Q: How does a nanobody grip a site that mixes greasy side chains, charges and exposed strand backbone? The target is a DUF2862 domain-containing protein from Synechococcaceae, possibly just one domain of it.

Target: MSTLIKPGDTVLVKTIVERGQAELNSLQSKQGKVLARRVVDGSGIGYVVQLSDQTTHWFFEQELERN

Starting nanobody: QVQLVESGGGLVQAGDSLRLSCAASGRTSRDTNVGWFRQALGKEREFVAVIHLLVGVTYYTDSVKGRFTISRDNAKNTVYLQMNSLKPEDTAVYYCARQGRPSREITSLEEKFDYWGQGTQVTVSS

Co-folded model of the target and the binder:
Amino acid sequence: MSTLIKPGDTVLVKTIVERGQAELNSLQSKQGKVLARRVVDGSGIGYVVQLSDQTTHWFFEQELERN
Amino acid sequence: QVQLVESGGGLVQAGDSLRLSCAASGRTSRDTNVGWFRQALGKEREFVAVIHLLVGVTYYTDSVKGRFTISRDNAKNTVYLQMNSLKPEDTAVYYCARQGRPSREITSLEEKFDYWGQGTQVTVSS
């Protein structure tokens, strides 16, 4: 089975890859809908996700789990 | 504490290009957004473009798509706005703004930005 996250998928924020930034931990355990997949040079693969409060956020691939 | 300084504004003719710079000092995290906003005389300040410093994701208001490009050089703590095919309606004071805390939120809402530069004037004559 494919493990690739795609636009339209529902995802769980399972962990935040911290760069020394504890303030982002509040995003853990939130769920959202993937709006887009982005590959950013030097940063890797990630996703634009709309959370249930209607705000839109960026997450790295390893920070998400497909539901 | 973050201080932001814009530069690169000026008087140009319609069709010309300009590149604005936003240099930051005192930054503590790249896991945040920097945006450009503009305010024309007698109007409310409006969103132009935003970039996330860590991941490089960008977003633009519709009226500038295809003409303006936001970019970053993290080694220099600087964000740029390349403005091509300028029109008289682009005339405004351009401000850069930065969120004060780490954020993954992609937003055009100016109340989400805590630090603001002094602005640089861009005037486009016909």

A: It has to cover nonpolar surface while finding partners for the polar groups it buries. All structures and binding effects here are computed, and none of these binders has been made or assayed. Numbering is sequential along each chain, with no antibody scheme.

At the start, the binder's CDR2 rests on target W58 and F60, while CDR3 pairs with the target backbone at T56 and W58 and reaches the helical residues E23 and L24.

Q: Is R104N, in the binder's CDR3, bad news for binding?

A: Yes, predicted binding suffers badly. R104 lies against target L27 and F60, hydrogen-bonds to the W58 backbone and forms a salt bridge with E63. The variant has no reliable pose, perhaps because short, neutral asparagine cannot replace those contacts in this setting. The starting design remains the current lead.

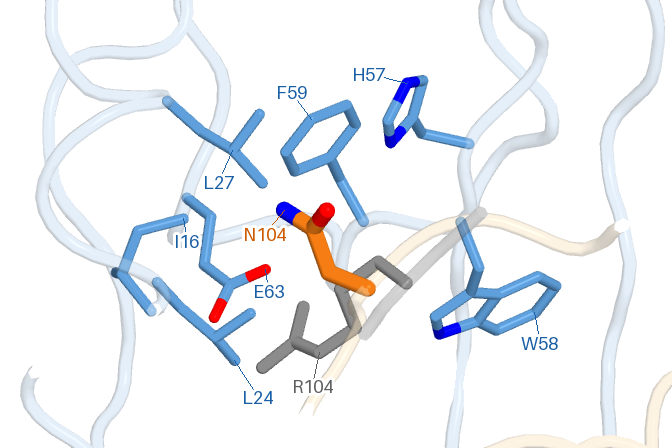
R104N is overlaid on the starting pose near target L27, W58 and E63, with the old side chain gray, the new one orange and target residues blue. Here and below, any dashes link polar atoms that lie close in one sampled model; some don't hold up in repeat predictions, and the text doesn't count them.

Q: What's the likely effect of R104N together with L54I and V57Y in CDR2?

A: A large predicted loss. Binder L54 touches target F60 and makes a backbone hydrogen bond to S43, while binder V57 sits on target W58. No clear binding mode emerges, so the CDR2 pair fails to rescue R104N.

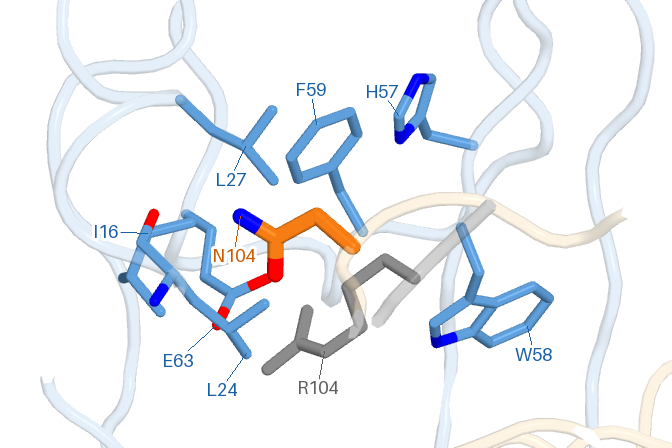
R104N is overlaid on the starting pose beside target L24, W58 and E63.

Q: Up, down or flat: how does R101D in CDR3 affect binding?

A: Sharply down, in the prediction. Binder R101 forms a salt bridge with target E23. Aspartate would put like charges together, which may explain why the variant finds no settled position.

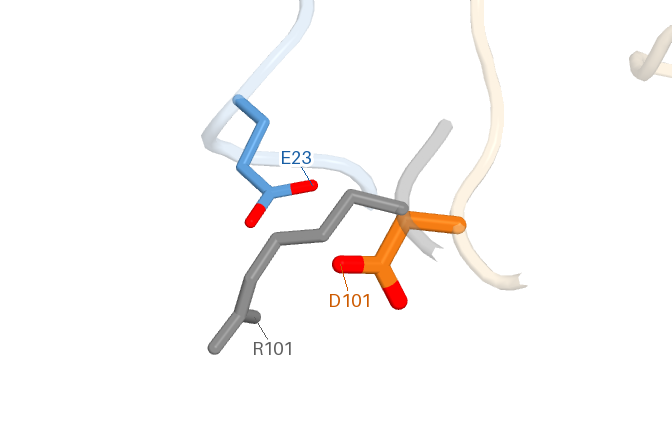
R101D is shown with target E23.

Q: Does V57T hurt binding?

A: Yes, predicted binding falls. Threonine still rests on target W58, as valine does. It has a similar shape but swaps a methyl for a hydroxyl, which probably suits the aromatic surface less well.

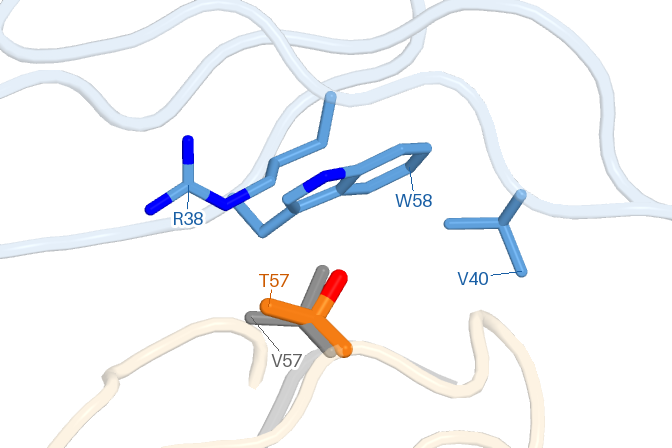
V57T is shown among target R38, V40 and W58.

Q: What should we expect from S29I in CDR1, V57Y, and I106L in CDR3?

A: Much weaker predicted binding. Binder S29 only grazes target Q21, but binder I106 nestles against target V48 and pairs its backbone with T56. With three changes and no trustworthy pose, the blame cannot be assigned.

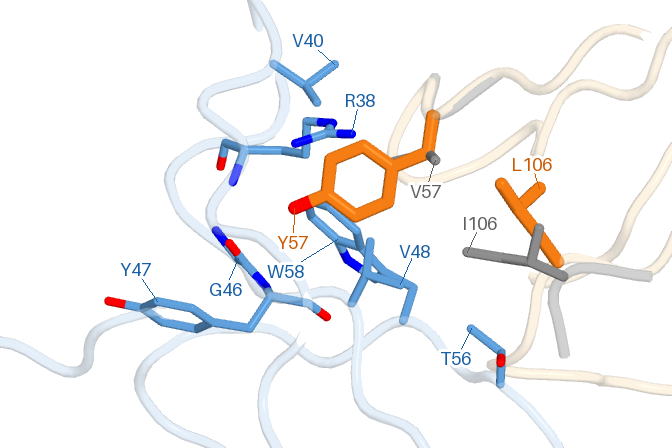
I106L and V57Y are overlaid on the starting pose near target V48, T56 and W58.

Q: Up, down or flat for P102K, S103N and I106Y, all in CDR3?

A: Far down, as modelled. Binder P102 fits against target Q21, E23 and L24, and binder S103 brushes L24. Losing proline's rigidity or crowding the strand with tyrosine could matter, but the new contacts are too uncertain to say.

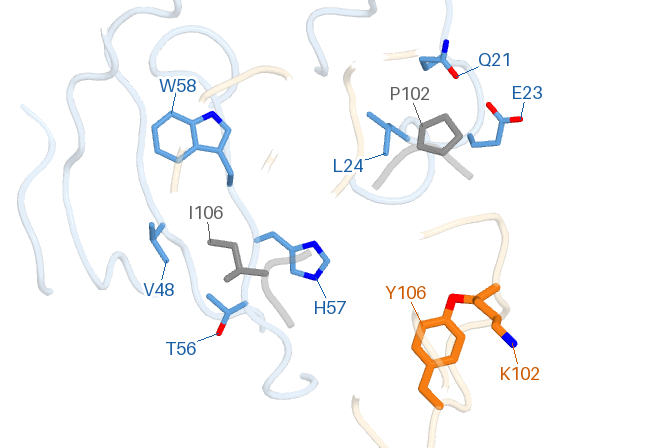
I106Y and P102K are overlaid on the starting pose near target E23, L24, V48 and T56.

Q: Is combining V55M in CDR2 with P102M and R104T bad news?

A: Yes, computed binding drops steeply, with no dependable pose. The set alters binder V55, which leans on target W58, along with the proline at the target helix and the arginine paired with target E63. Any of these could contribute.

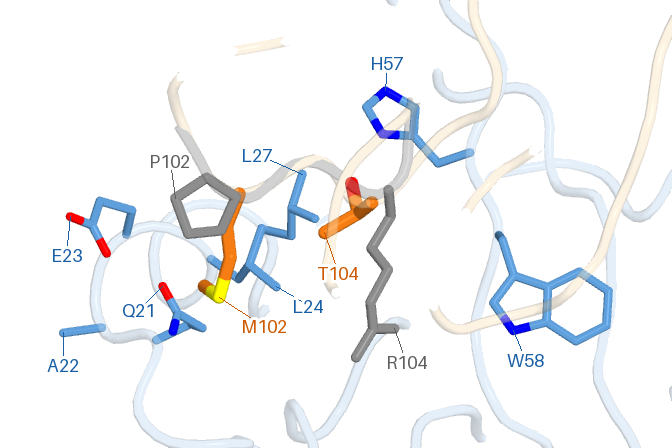
R104T and P102M are overlaid on the starting pose near target E23, L24 and W58.

Q: What's the likely effect of E105P in CDR3?

A: A large loss is predicted. Binder E105 lies along target T55 and H57, between the two binder residues that pair with the target backbone. Proline may distort that stretch, though the variant cannot be placed reliably.

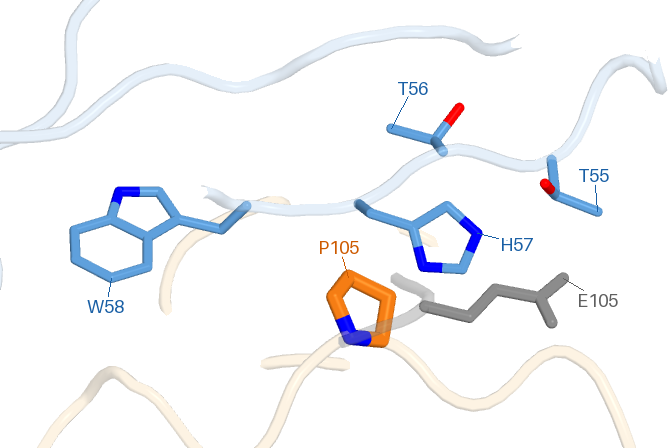
E105P is shown beside target T55, T56, H57 and W58.

Q: Which way does I106P move binding?

A: Steeply down, by prediction, and the pose becomes uncertain. Isoleucine offers a nonpolar contact with target V48 and a backbone hydrogen bond with T56. Proline lacks an amide hydrogen and restricts the backbone, so it plausibly disrupts the pairing.

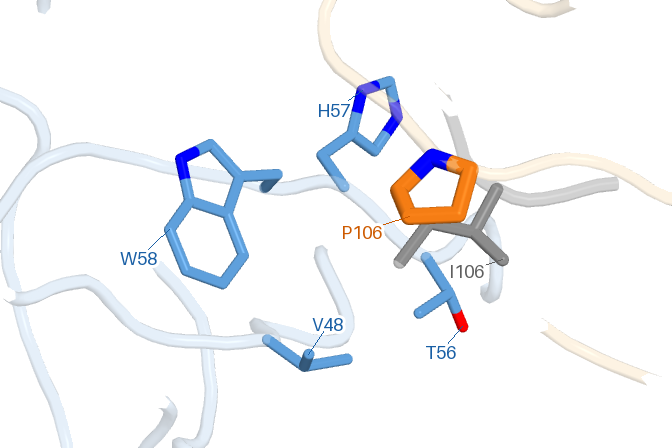
I106P is overlaid on the starting pose near target V48 and T56.

Q: Do S29N, S103N and R104D together harm binding?

A: Yes, predicted binding suffers greatly, leaving no clear pose. Both serines make only glancing contact, so one suspect is the charge reversal near target E63, although this step does not isolate it. The starting design is still the current lead.

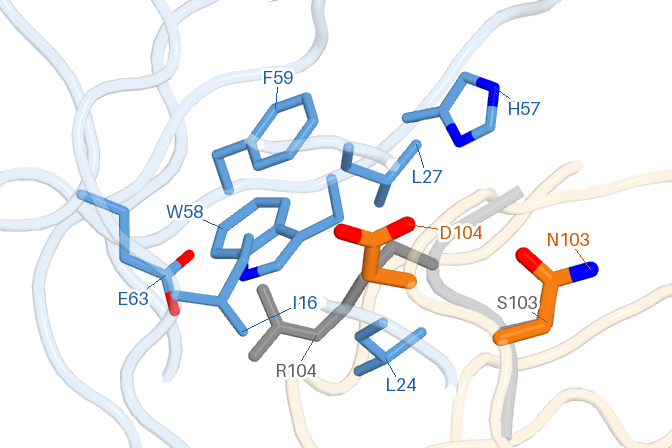
R104D and S103N are overlaid on the starting pose near target L24, W58 and E63.

Q: What's the likely effect of D31N in CDR1 with R101K and R104N?

A: A predicted gain, and all three changes enter the current lead. The nanobody shifts. Binder residue 31 leaves target L24 to lie against W58 and hydrogen-bond with it and Q21. Binder K101 has no steady contact, so the bridge to target E23 is gone. Binder N104 gives up target E63 but keeps the W58 backbone bonds, touches L24 and W58, and hydrogen-bonds to Q21.

In CDR2, L54 moves from target F60 to V40 and W58, binder V55 gains a backbone hydrogen bond to target R38, and binder V57 leaves W58. R104N, costly alone, appears to suit this new arrangement.

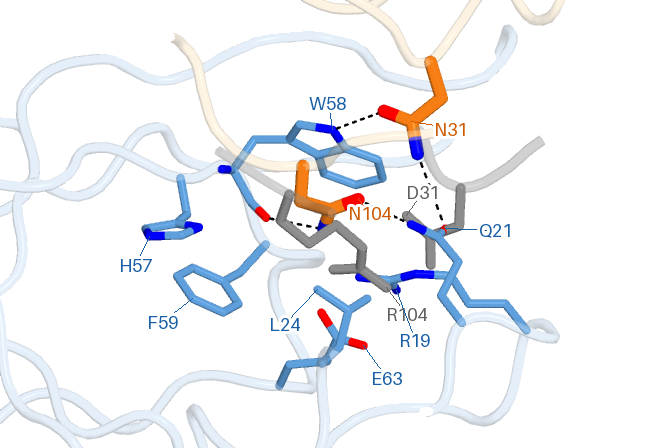
R104N and D31N are shown with target Q21, L24 and W58.

Q: Up, down or flat for the reversal N31D?

A: About flat in the prediction, so the current lead keeps N31. Aspartate makes the same contacts with target Q21 and W58, while binder N104 trades its hydrogen bond from target Q21 to H57. This variant differs from R104N alone only by R101K, which points to lysine as the change that makes N104 acceptable. Its contacts do not explain why.

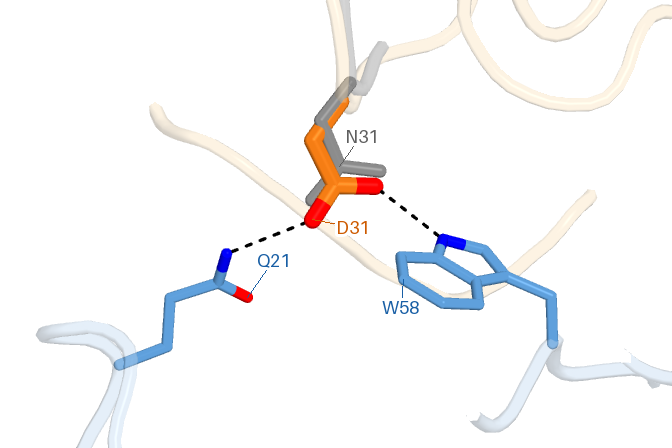
N31D is shown with target Q21 and W58.

Q: Are L54K, S103D and I106V bad news?

A: Yes, modelled binding is far weaker. In the current lead, L54 contacts target V40, D41 and W58, binder S103 skims target Q21 and W58, and binder I106 lies along target T56 and H57. Adding charges and trimming nonpolar surface may both cost, but there is no credible pose to check.

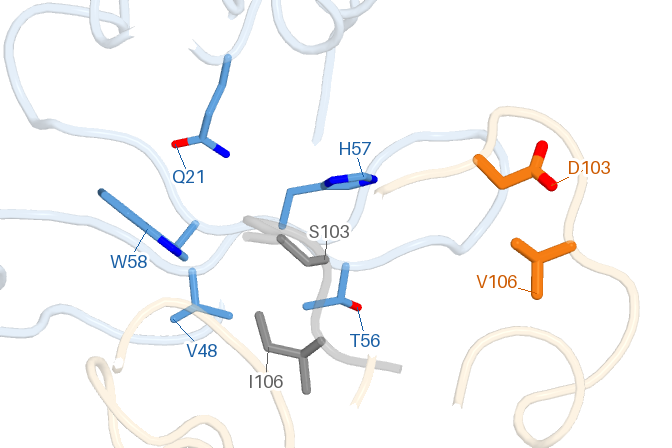
I106V and S103D are overlaid on the current lead's pose near target Q21, T56 and H57.

Q: What's expected from V57F, P102S and N104L?

A: A large predicted loss, with no stable placement. Binder V57 now touches target V48, and binder P102 hardly reaches the target. Leucine cannot make asparagine's side-chain hydrogen bonds, a plausible cause, though the other changes may share it.

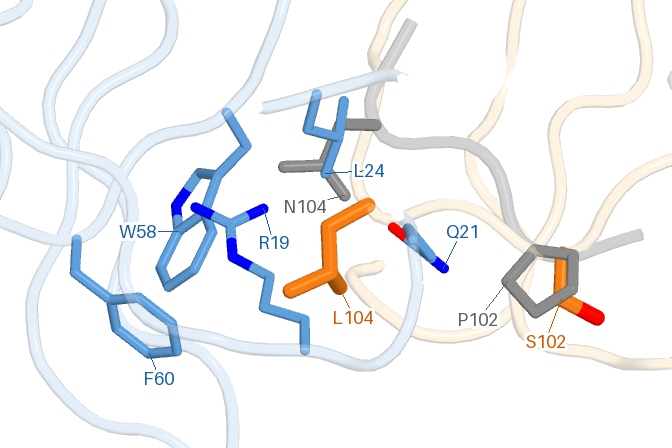
N104L and P102S are shown near target Q21, L24 and W58.

Q: Up, down or flat for V57Y alone?

A: Up, as predicted, and it joins the current lead. Where valine reaches only target V48, tyrosine also covers L35 and A36, and binder H52 gains contact with target W58. The larger ring probably buries more of this nonpolar patch. The earlier sets containing V57Y had other changes and a different parent, so they say little about tyrosine itself.

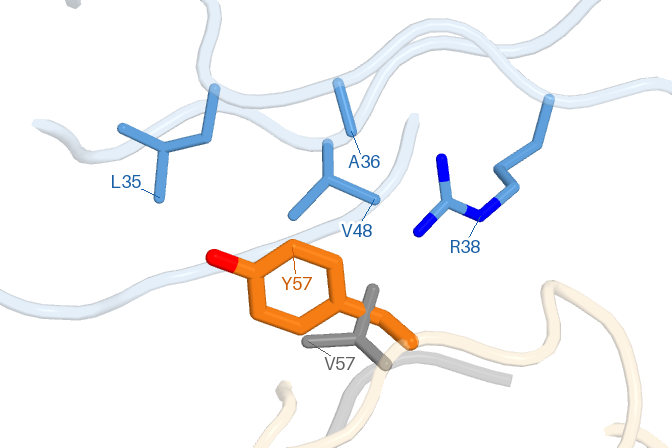
V57Y is shown with target L35, A36, R38 and V48.

Q: Do V55I, P102F and N104G set binding back?

A: Yes, predicted binding falls a long way, and no convincing pose remains. Binder V55 fits against target R38 and W58, where extra bulk may clash. Phenylalanine and glycine could loosen CDR3, and glycine also removes the side chain that meets target Q21, L24 and W58. These effects cannot be separated.

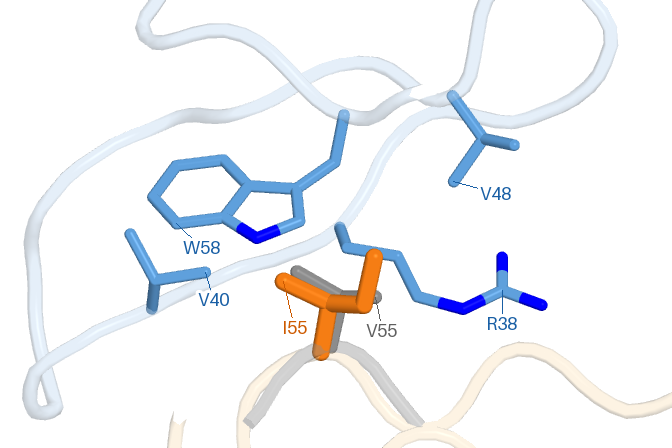
V55I is overlaid on the current lead's pose near target R38, V40 and W58.

Q: Which design comes out best overall?

A: The one carrying D31N, V57Y, R101K and R104N. Its predicted binding is far better than the starting design's, with moderate confidence in the modelled interface.

Final nanobody: QVQLVESGGGLVQAGDSLRLSCAASGRTSRNTNVGWFRQALGKEREFVAVIHLLVGYTYYTDSVKGRFTISRDNAKNTVYLQMNSLKPEDTAVYYCARQGKPSNEITSLEEKFDYWGQGTQVTVSS

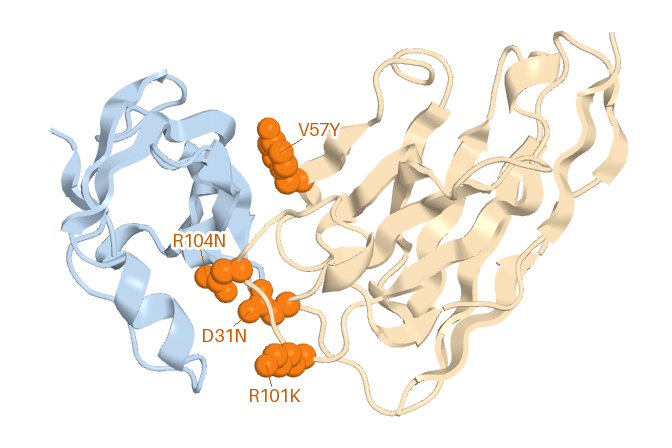
The final complex shows the target in pale blue and the binder in pale orange, with side chains that differ from the start as orange spheres.

Q: So what does this target want from a binder?

A: The predictions favor surrounding target W58, here with binder N31, H52, L54, V55 and N104. Position 31 takes a small hydrogen-bonding side chain, either asparagine or aspartate. Asparagine suits 104 when lysine occupies 101. Tyrosine at 57 covers target L35, A36 and V48. The best design also keeps aliphatic residues at 54, 55 and 106, with binder E105 against target H57 and the backbones of binder 104 and 106 paired with target W58 and T56.

They disfavor proline at binder 105 or 106, aspartate at 101, threonine at 57, and N104 alongside R101, each judged in the starting design. Changes that lose only in groups remain unresolved individually.